The target is putative replication factor A protein 3 from Pulicidae.

Target sequence: MTVKKANGAYMRTCNGMVSLTGLVNNVDSSGRYLNIETTDKINVKVVLNEPLSEALHGWVEIVGQPMGKDTINCSQYVIIQAEKDAEEFDVKAYNYLVHLLNNAHDAFLFEP

Starting antibody Fv, each chain numbered sequentially: VH: QVQLQQSDAELVKPGASVKISCKASGYTFTNYYMHWVKQKPEQGLEWIGYIYPGNGDTKYNEKFKGKATLTADKSSSTAYMQLNSLTSEDSAVYFCKMEAFDYWGQGTTLTVSS VL: DIVMTQSQKFMSTSLGNRVSVTCKASQNVNGFLAWFQQKPGQSPKTLIYSAKTRDSGVPDRFTGSGSGTDFTLTINNVQSEDLAEYFCQQEGSDPFTFGGGTKLEIK

Predicted complex (target, then binder):
Amino acid sequence: MTVKKANGAYMRTCNGMVSLTGLVNNVDSSGRYLNIETTDKINVKVVLNEPLSEALHGWVEIVGQPMGKDTINCSQYVIIQAEKDAEEFDVKAYNYLVHLLNNAHDAFLFEP
Amino acid sequence: QVQLQQSDAELVKPGASVKISCKASGYTFTNYYMHWVKQKPEQGLEWIGYIYPGNGDTKYNEKFKGKATLTADKSSSTAYMQLNSLTSEDSAVYFCKMEAFDYWGQGTTLTVSS
Amino acid sequence: DIVMTQSQKFMSTSLGNRVSVTCKASQNVNGFLAWFQQKPGQSPKTLIYSAKTRDSGVPDRFTGSGSGTDFTLTINNVQSEDLAEYFCQQEGSDPFTFGGGTKLEIK
Repeated sequence: MTVKKANGAYMRTCNGMVSLTGLVNNVDSSGRYLNIETTDKINVKVVLNEPLSEALHGWVEIVGQPMGKDTINCSQYVIIQAEKDAEEFDVKAYNYLVHLLNNAHDAFLFEP
Repeated sequence: QVQLQQSDAELVKPGASVKISCKASGYTFTNYYMHWVKQKPEQGLEWIGYIYPGNGDTKYNEKFKGKATLTADKSSSTAYMQLNSLTSEDSAVYFCKMEAFDYWGQGTTLTVSS
Repeated sequence: DIVMTQSQKFMSTSLGNRVSVTCKASQNVNGFLAWFQQKPGQSPKTLIYSAKTRDSGVPDRFTGSGSGTDFTLTINNVQSEDLAEYFCQQEGSDPFTFGGGTKLEIK
């Protein structure tokens, strides 16, 4: 199954699974919601399959199904970059990539 | 062209039950939360709960547990809210609202009168 | 439950003026705040979500600001069609609660 890269704006227009990247703001007190700010500055609630018992920080990739304009049901997540450990995530490059993919029709994914 | 078409206004007696429908079109019904909201002129808006039609999961405002039951029929793309043991306090306009695209149904007026 | 307070129930203004509608949450809502406009006899319409993001088709004279617990909807250059009631709603923690509303009158 092809998973399309998205940001907050593009996630709203997707009908299927997306890859969404954002900076963790916090985990809610129940541990079931991970709150992130996307690369285009939209707050998104990530509904987790399993509660987290500890804080999560830094940049994450969320693979999941959008369930609303600011809610995504998380199938899996990957910590891309801990806040203190590496160069900052290149937000501009990511948003540019999402823009290109959103304006290149899906059929163009097979062009040489 | 997202549309949420709610069932017609209801006039019912105290103690009865009613089932309000919300037929969705123009999007993938199973992918998005459907919320229900109660509105009374003097008391404002109250969130009742949601249903995720993809798997039937529900969440209720504690105030409405036992009062409201949310269901969805995937085959007809229709969400339902049943209200039980009606009293005059249940007289209100009820809206369905889909989470994405900010689309609200037109509202269903419920009048509970002896 | 998070209590959403809109301290002004009624506001009156003239065409072209700037007005600000305030909304205070009893707890941090993590930026999950929406503003709705409801005209008489109509369903609510989202103006702002994620505290600051305008919904599609909303004029740029509507702006959302604030964070944490204090939020403001600002309407610049008020037009006659802005006669409505304005509600905030938090969606950060269930139950998702609404403010009591602010009715805007245009003189």

All structures and binding effects here come from computation, not measurement.

Q: Is heavy Tyr33Trp/light Phe96Glu predicted to improve on the starting design?

A: No, it is roughly equal, and the start remains the running best. In heavy CDR1, tryptophan keeps tyrosine's contacts with target Met67 and Thr71 and adds Val47, but loses a backbone hydrogen bond to Met67. Light Phe96 only grazes target Lys45, and glutamate finds no lasting partner. Gains and losses may cancel.

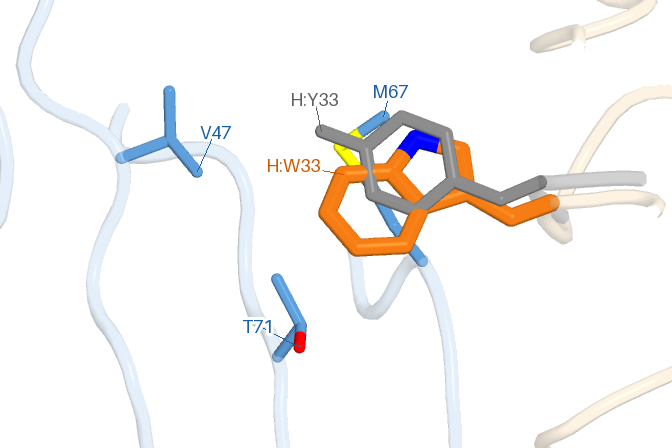
Heavy Tyr33Trp by target Val47, Met67 and Thr71, with old side chains gray, new ones orange and target residues blue. Throughout, dashed lines are the polar contacts of just the one model drawn; the discussion ignores those that don't recur across predictions.

Q: Does heavy Tyr50Met/light Tyr49Phe favour predicted binding or disfavour it?

A: It favours it greatly and becomes the running best. Light framework position 49 loses its hydroxyl and its contacts with target Arg12, but still rests against Lys69. Either residue at heavy 50 merely brushes target Tyr33. The binder shifts, bringing heavy Asn31, Tyr33 and Glu99 against target Gln65, Val47 and Met67, respectively, while other contacts lapse. The new seating may explain the gain.

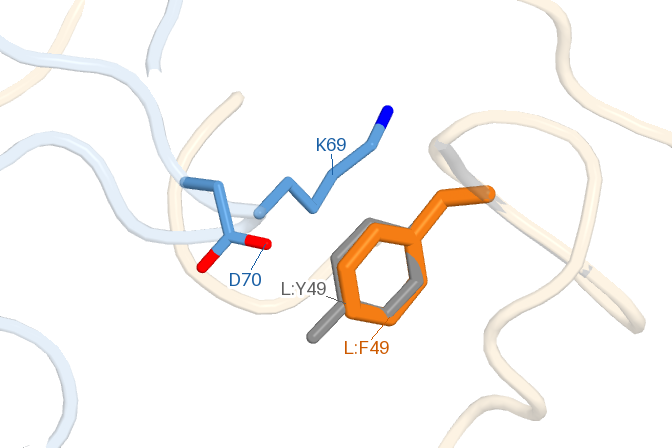
Light Tyr49Phe near target Lys69 and Asp70, with the old binder laid onto the new pose.

Q: Is heavy Tyr32Met/Tyr52Gln expected to impair binding?

A: Yes, severely, leaving no reliable placement on the target. Both tyrosines lie against target Met67 in the running best, and heavy Tyr52, in CDR2, also meets Asn73. Flexible side chains probably cradle methionine less well than aromatic rings.

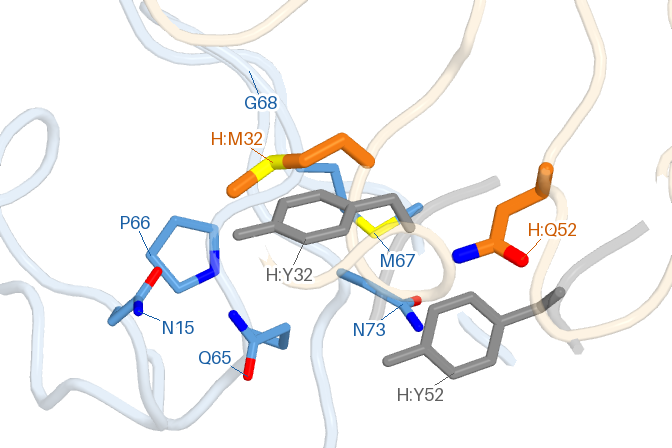
Heavy Tyr32Met/Tyr52Gln near target Gln65, Met67 and Asn73.

Q: In the model, does heavy Glu99Asp/light Glu91Asp tighten or loosen the complex?

A: It loosens it greatly, and the pose becomes uncertain. Heavy Glu99 contacts target Met67, while light Glu91 forms a salt bridge with Lys69 and a backbone hydrogen bond to Lys45. Both CDR3 substitutions keep the charge but shorten the side chain, so reach may matter at one or both.

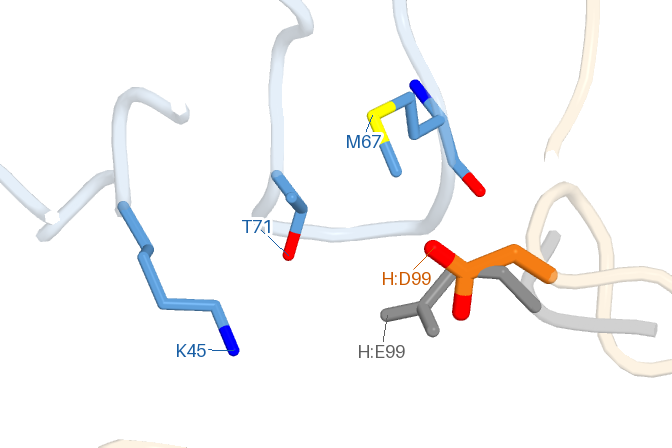
Heavy Glu99Asp near target Lys45, Met67 and Thr71.

Q: Is heavy Asn31Leu/light Asn30Arg predicted to improve on the running best?

A: No, it is a large step backward, without a dependable pose. Of these CDR1 residues, heavy Asn31 touches target Gln65, and light Asn30 hydrogen-bonds to Asn26 and touches Asn35. Nonpolar leucine or long, charged arginine may suit these neutral amides poorly.

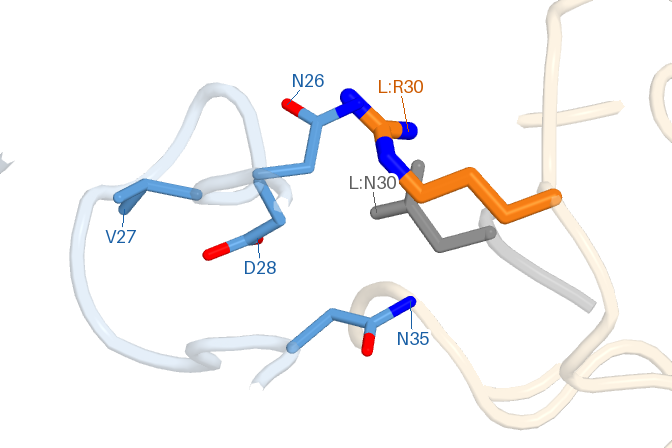
Light Asn30Arg near target Asn26 and Asn35, laid onto the earlier pose.

Q: Does heavy Phe29Asn/light Glu91Thr favour modelled binding or disfavour it?

A: It favours it and becomes the running best. Light Thr91 keeps the backbone bond to target Lys45 but gives up the Lys69 salt bridge. Heavy Phe29 has no steady contact, and asparagine only skims target Asn15. Heavy Tyr33 gains a hydrogen bond to target Asn73 and contact with Thr71. Removing a negative charge near target Asp70 might help, though neither substitution is tested alone.

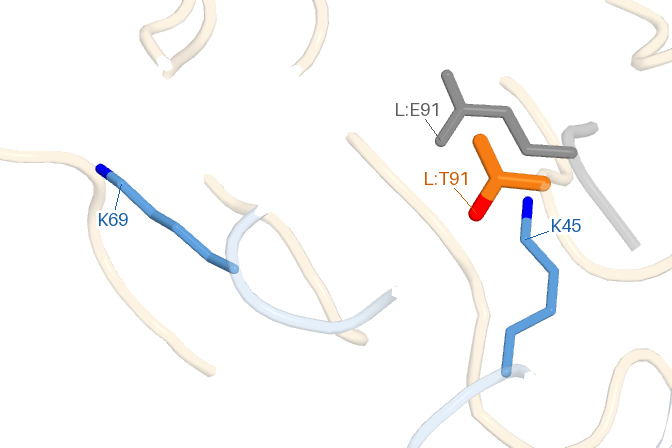
Light Glu91Thr near target Lys45 and Lys69.

Q: Is heavy Tyr52Phe/light Phe96Trp expected to impair binding?

A: Yes, badly. Without its hydroxyl, heavy 52 retains target Met67 but loses Asn73. Light Phe96 rests on target Tyr33, whereas the larger tryptophan only brushes Lys45. Heavy Tyr33 also leaves target Val47 and Thr71. These losses apparently outweigh gains such as a salt bridge between light Asp55 and target Arg12.

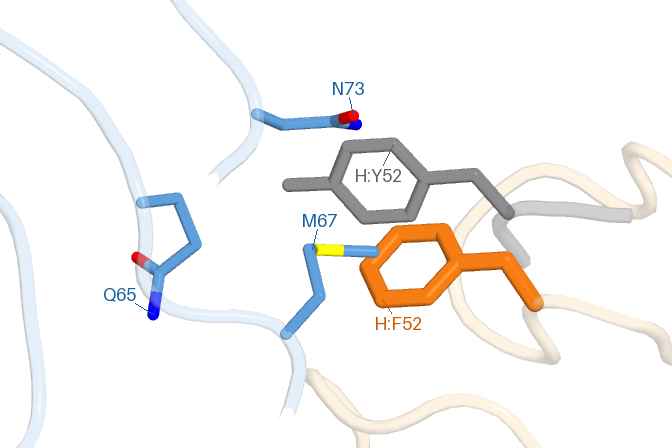
Heavy Tyr52Phe near target Gln65, Met67 and Asn73.

Q: In the model, does heavy Tyr33Glu/Glu99Asp tighten or loosen the complex?

A: It loosens it markedly, and the binder moves. Heavy Tyr33 spans target Val47, Met67, Thr71 and Asn73; glutamate holds only Met67, adding a backbone bond there. Heavy Asp99 trades glutamate's hydrogen bond to target Thr71 for one to the Lys69 backbone and stays near the like-charged Asp70. An acid probably covers this partly hydrophobic patch poorly.

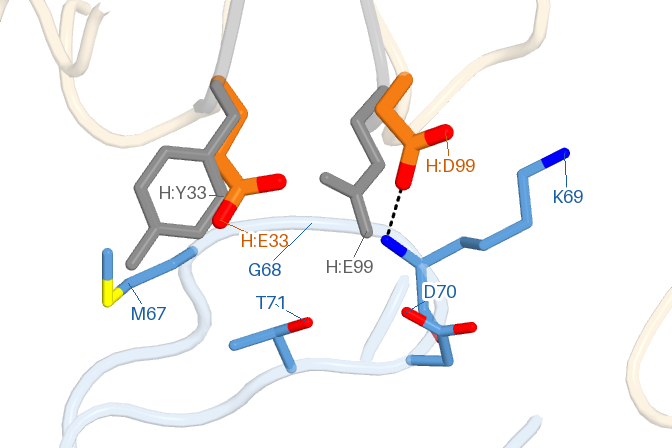
Heavy Tyr33Glu/Glu99Asp by target Met67 through Thr71, with the old binder laid onto the new pose.

Q: Is heavy Ala100Ile/light Asp94Gln predicted to improve on the running best?

A: No, it is far worse and cannot be placed reliably. Heavy Ala100 lightly touches the target's Met67–Lys69 loop, where isoleucine may not fit. Light Asp94, in CDR3, hydrogen-bonds to target Tyr33 and makes a salt bridge with Arg32 that neutral glutamine cannot reproduce.

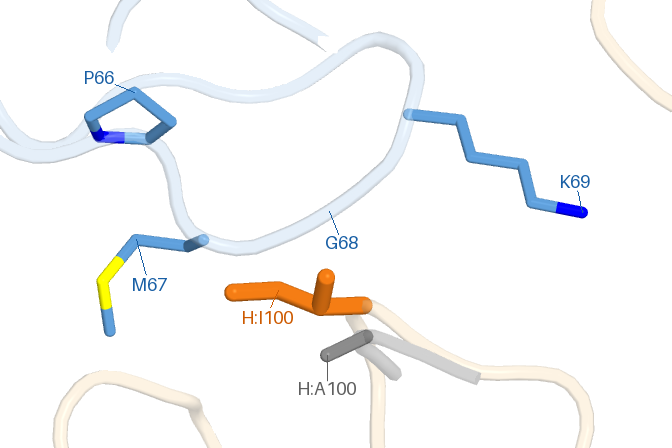
Heavy Ala100Ile near target Pro66 through Lys69, laid onto the earlier pose.

Q: Does heavy Glu99Thr/light Ser93Glu favour predicted binding or disfavour it?

A: It strongly disfavours it. Heavy Thr99 escapes the charge repulsion from target Asp70, but bonds to the Met67 backbone instead of Thr71. Light Ser93 hydrogen-bonds to target Asp28; glutamate bonds to Ser29 instead and sets its charge against Asp28. Either the lost bonds or the new repulsion could be responsible.

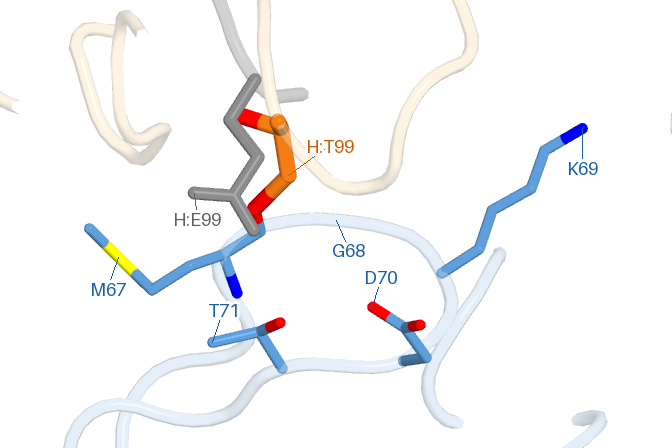
Heavy Glu99Thr beside target Met67 through Thr71.

Q: Is light Thr53Glu/Gly92Gln expected to impair binding?

A: No, it improves predicted binding and becomes the running best. In light CDR2, Thr53 hardly reaches target Arg12, while glutamate forms a salt bridge with it. In CDR3, Gly92 makes only glancing contacts, while glutamine hydrogen-bonds to target Asn35. Both longer side chains find complementary partners, plausibly outweighing losses such as heavy Tyr33's contact with target Thr71.

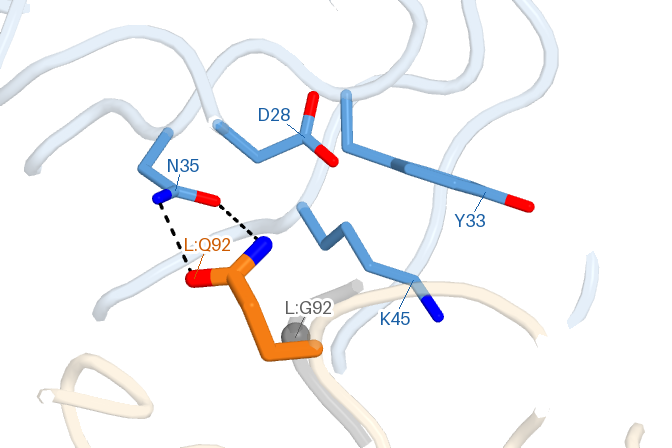
Light Gly92Gln among target Asp28, Tyr33, Asn35 and Lys45.

Q: In the model, does heavy Tyr52Thr/light Asp55Lys tighten or loosen the complex?

A: It loosens it drastically, leaving the pose unresolved. Threonine offers target Met67 much less surface than heavy Tyr52 does. Light Asp55, in CDR2, pairs with target Lys69, so reversing its charge would be expected to turn attraction into repulsion.

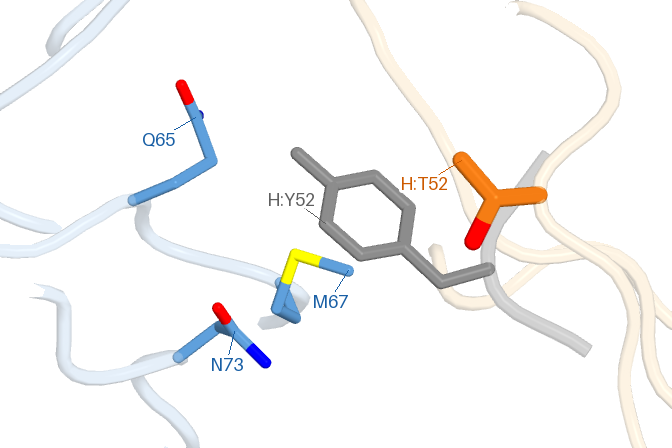
Heavy Tyr52Thr near target Gln65, Met67 and Asn73, laid onto the earlier pose.

Q: Is heavy Tyr52Leu/light Ser50Tyr predicted to improve on the running best?

A: No, it falls far behind, with no trustworthy pose. Leucine is hydrophobic but lacks the flat ring that heavy Tyr52 presents to target Met67. Light Ser50, in CDR2, hydrogen-bonds to target Asp70, and tyrosine may be too bulky to do so.

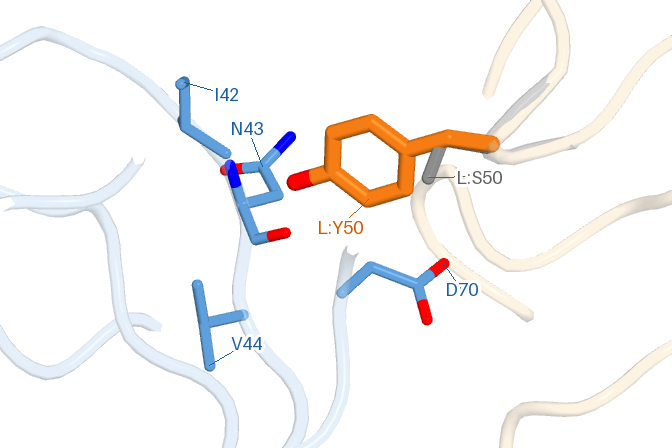
Light Ser50Tyr near target Asn43, Val44 and Asp70, laid onto the earlier pose.

Q: Does heavy Tyr52Lys/light Gln27Leu favour modelled binding or disfavour it?

A: It disfavours it. Heavy Lys52 loses tyrosine's contact with target Met67 and only grazes Asn73. Light 27, in CDR1, has no steady target contact with either residue, making the lost tyrosine the likelier cause.

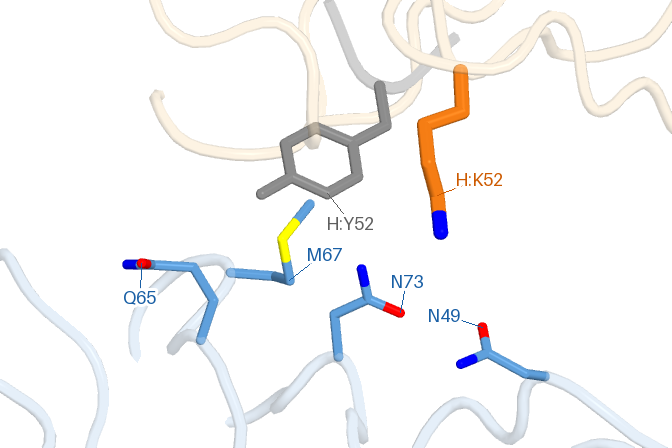
Heavy Tyr52Lys near target Gln65, Met67 and Asn73.

Q: Is light Ser50Thr/Asp55Phe expected to impair binding?

A: Yes, greatly, and no convincing pose emerges. Phenylalanine cannot replace the salt bridge from light Asp55 to target Lys69. Threonine keeps a hydroxyl, but its extra methyl might disturb the bond from light 50 to target Asp70.

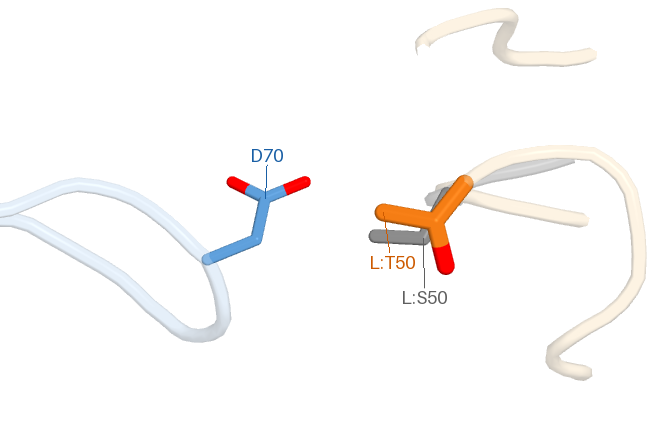
Light Ser50Thr near target Asp70, laid onto the earlier pose.

Q: In the model, does light Phe32Tyr/Thr91Gln tighten or loosen the complex?

A: It loosens it sharply, leaving the placement in doubt. Light Phe32, in CDR1, nestles among target Asn35, Asn43, Val44, Lys45 and Asp70, where an added hydroxyl may lack room. Light Thr91 bonds to target Lys45 through its backbone, which glutamine could also do, so the contacts do not show what that substitution contributes.

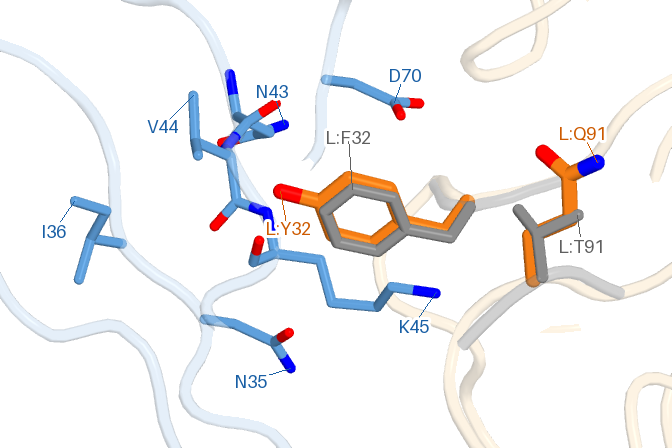
Light Phe32Tyr/Thr91Gln near target Asn35, Asn43, Lys45 and Asp70, laid onto the earlier pose.

The best design overall carries heavy Phe29Asn/Tyr50Met and light Tyr49Phe/Thr53Glu/Glu91Thr/Gly92Gln. It is predicted to bind far better than the start, with a confidently modelled interface.

Final sequence: VH: QVQLQQSDAELVKPGASVKISCKASGYTNTNYYMHWVKQKPEQGLEWIGMIYPGNGDTKYNEKFKGKATLTADKSSSTAYMQLNSLTSEDSAVYFCKMEAFDYWGQGTTLTVSS VL: DIVMTQSQKFMSTSLGNRVSVTCKASQNVNGFLAWFQQKPGQSPKTLIFSAKERDSGVPDRFTGSGSGTDFTLTINNVQSEDLAEYFCQQTQSDPFTFGGGTKLEIK

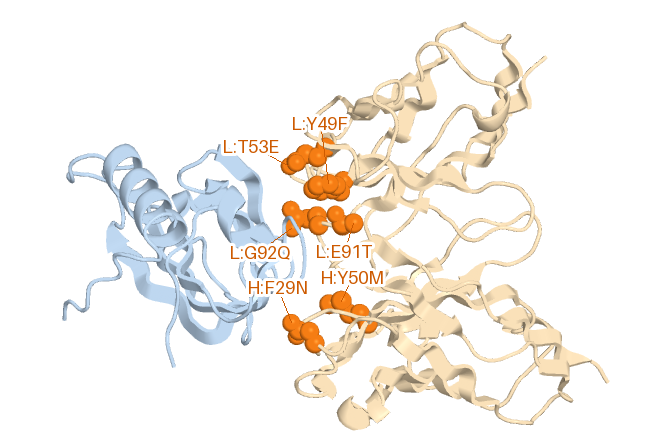
The final complex, with the target pale blue, the binder pale orange and substituted side chains as orange spheres.

Because the substitutions come in pairs, individual preferences are inferences. The predictions favour aromatic cover over target Val47 and Met67, from heavy Tyr33 and Tyr52; every design replacing heavy Tyr52 fares worse. They also favour phenylalanine at light 32 by target Asn43–Lys45, at light 49 by Arg12 and Lys69, and at light 96 by target Tyr33.

Acids at light 53 and 55 complement target Arg12 and Lys69. Hydrogen bonds run from heavy Glu99 to target Thr71, and from light Asn30, Ser50, Thr91, Gln92, Ser93 and Asp94 to target Asn26, Asp70, Lys45, Asn35, Asp28 and Tyr33, respectively.

The predictions argue against shortening heavy Glu99, enlarging heavy Ala100 or light Ser50, removing the charge at light 55 or 94, and placing an acid at heavy 33 or beside target Asp28.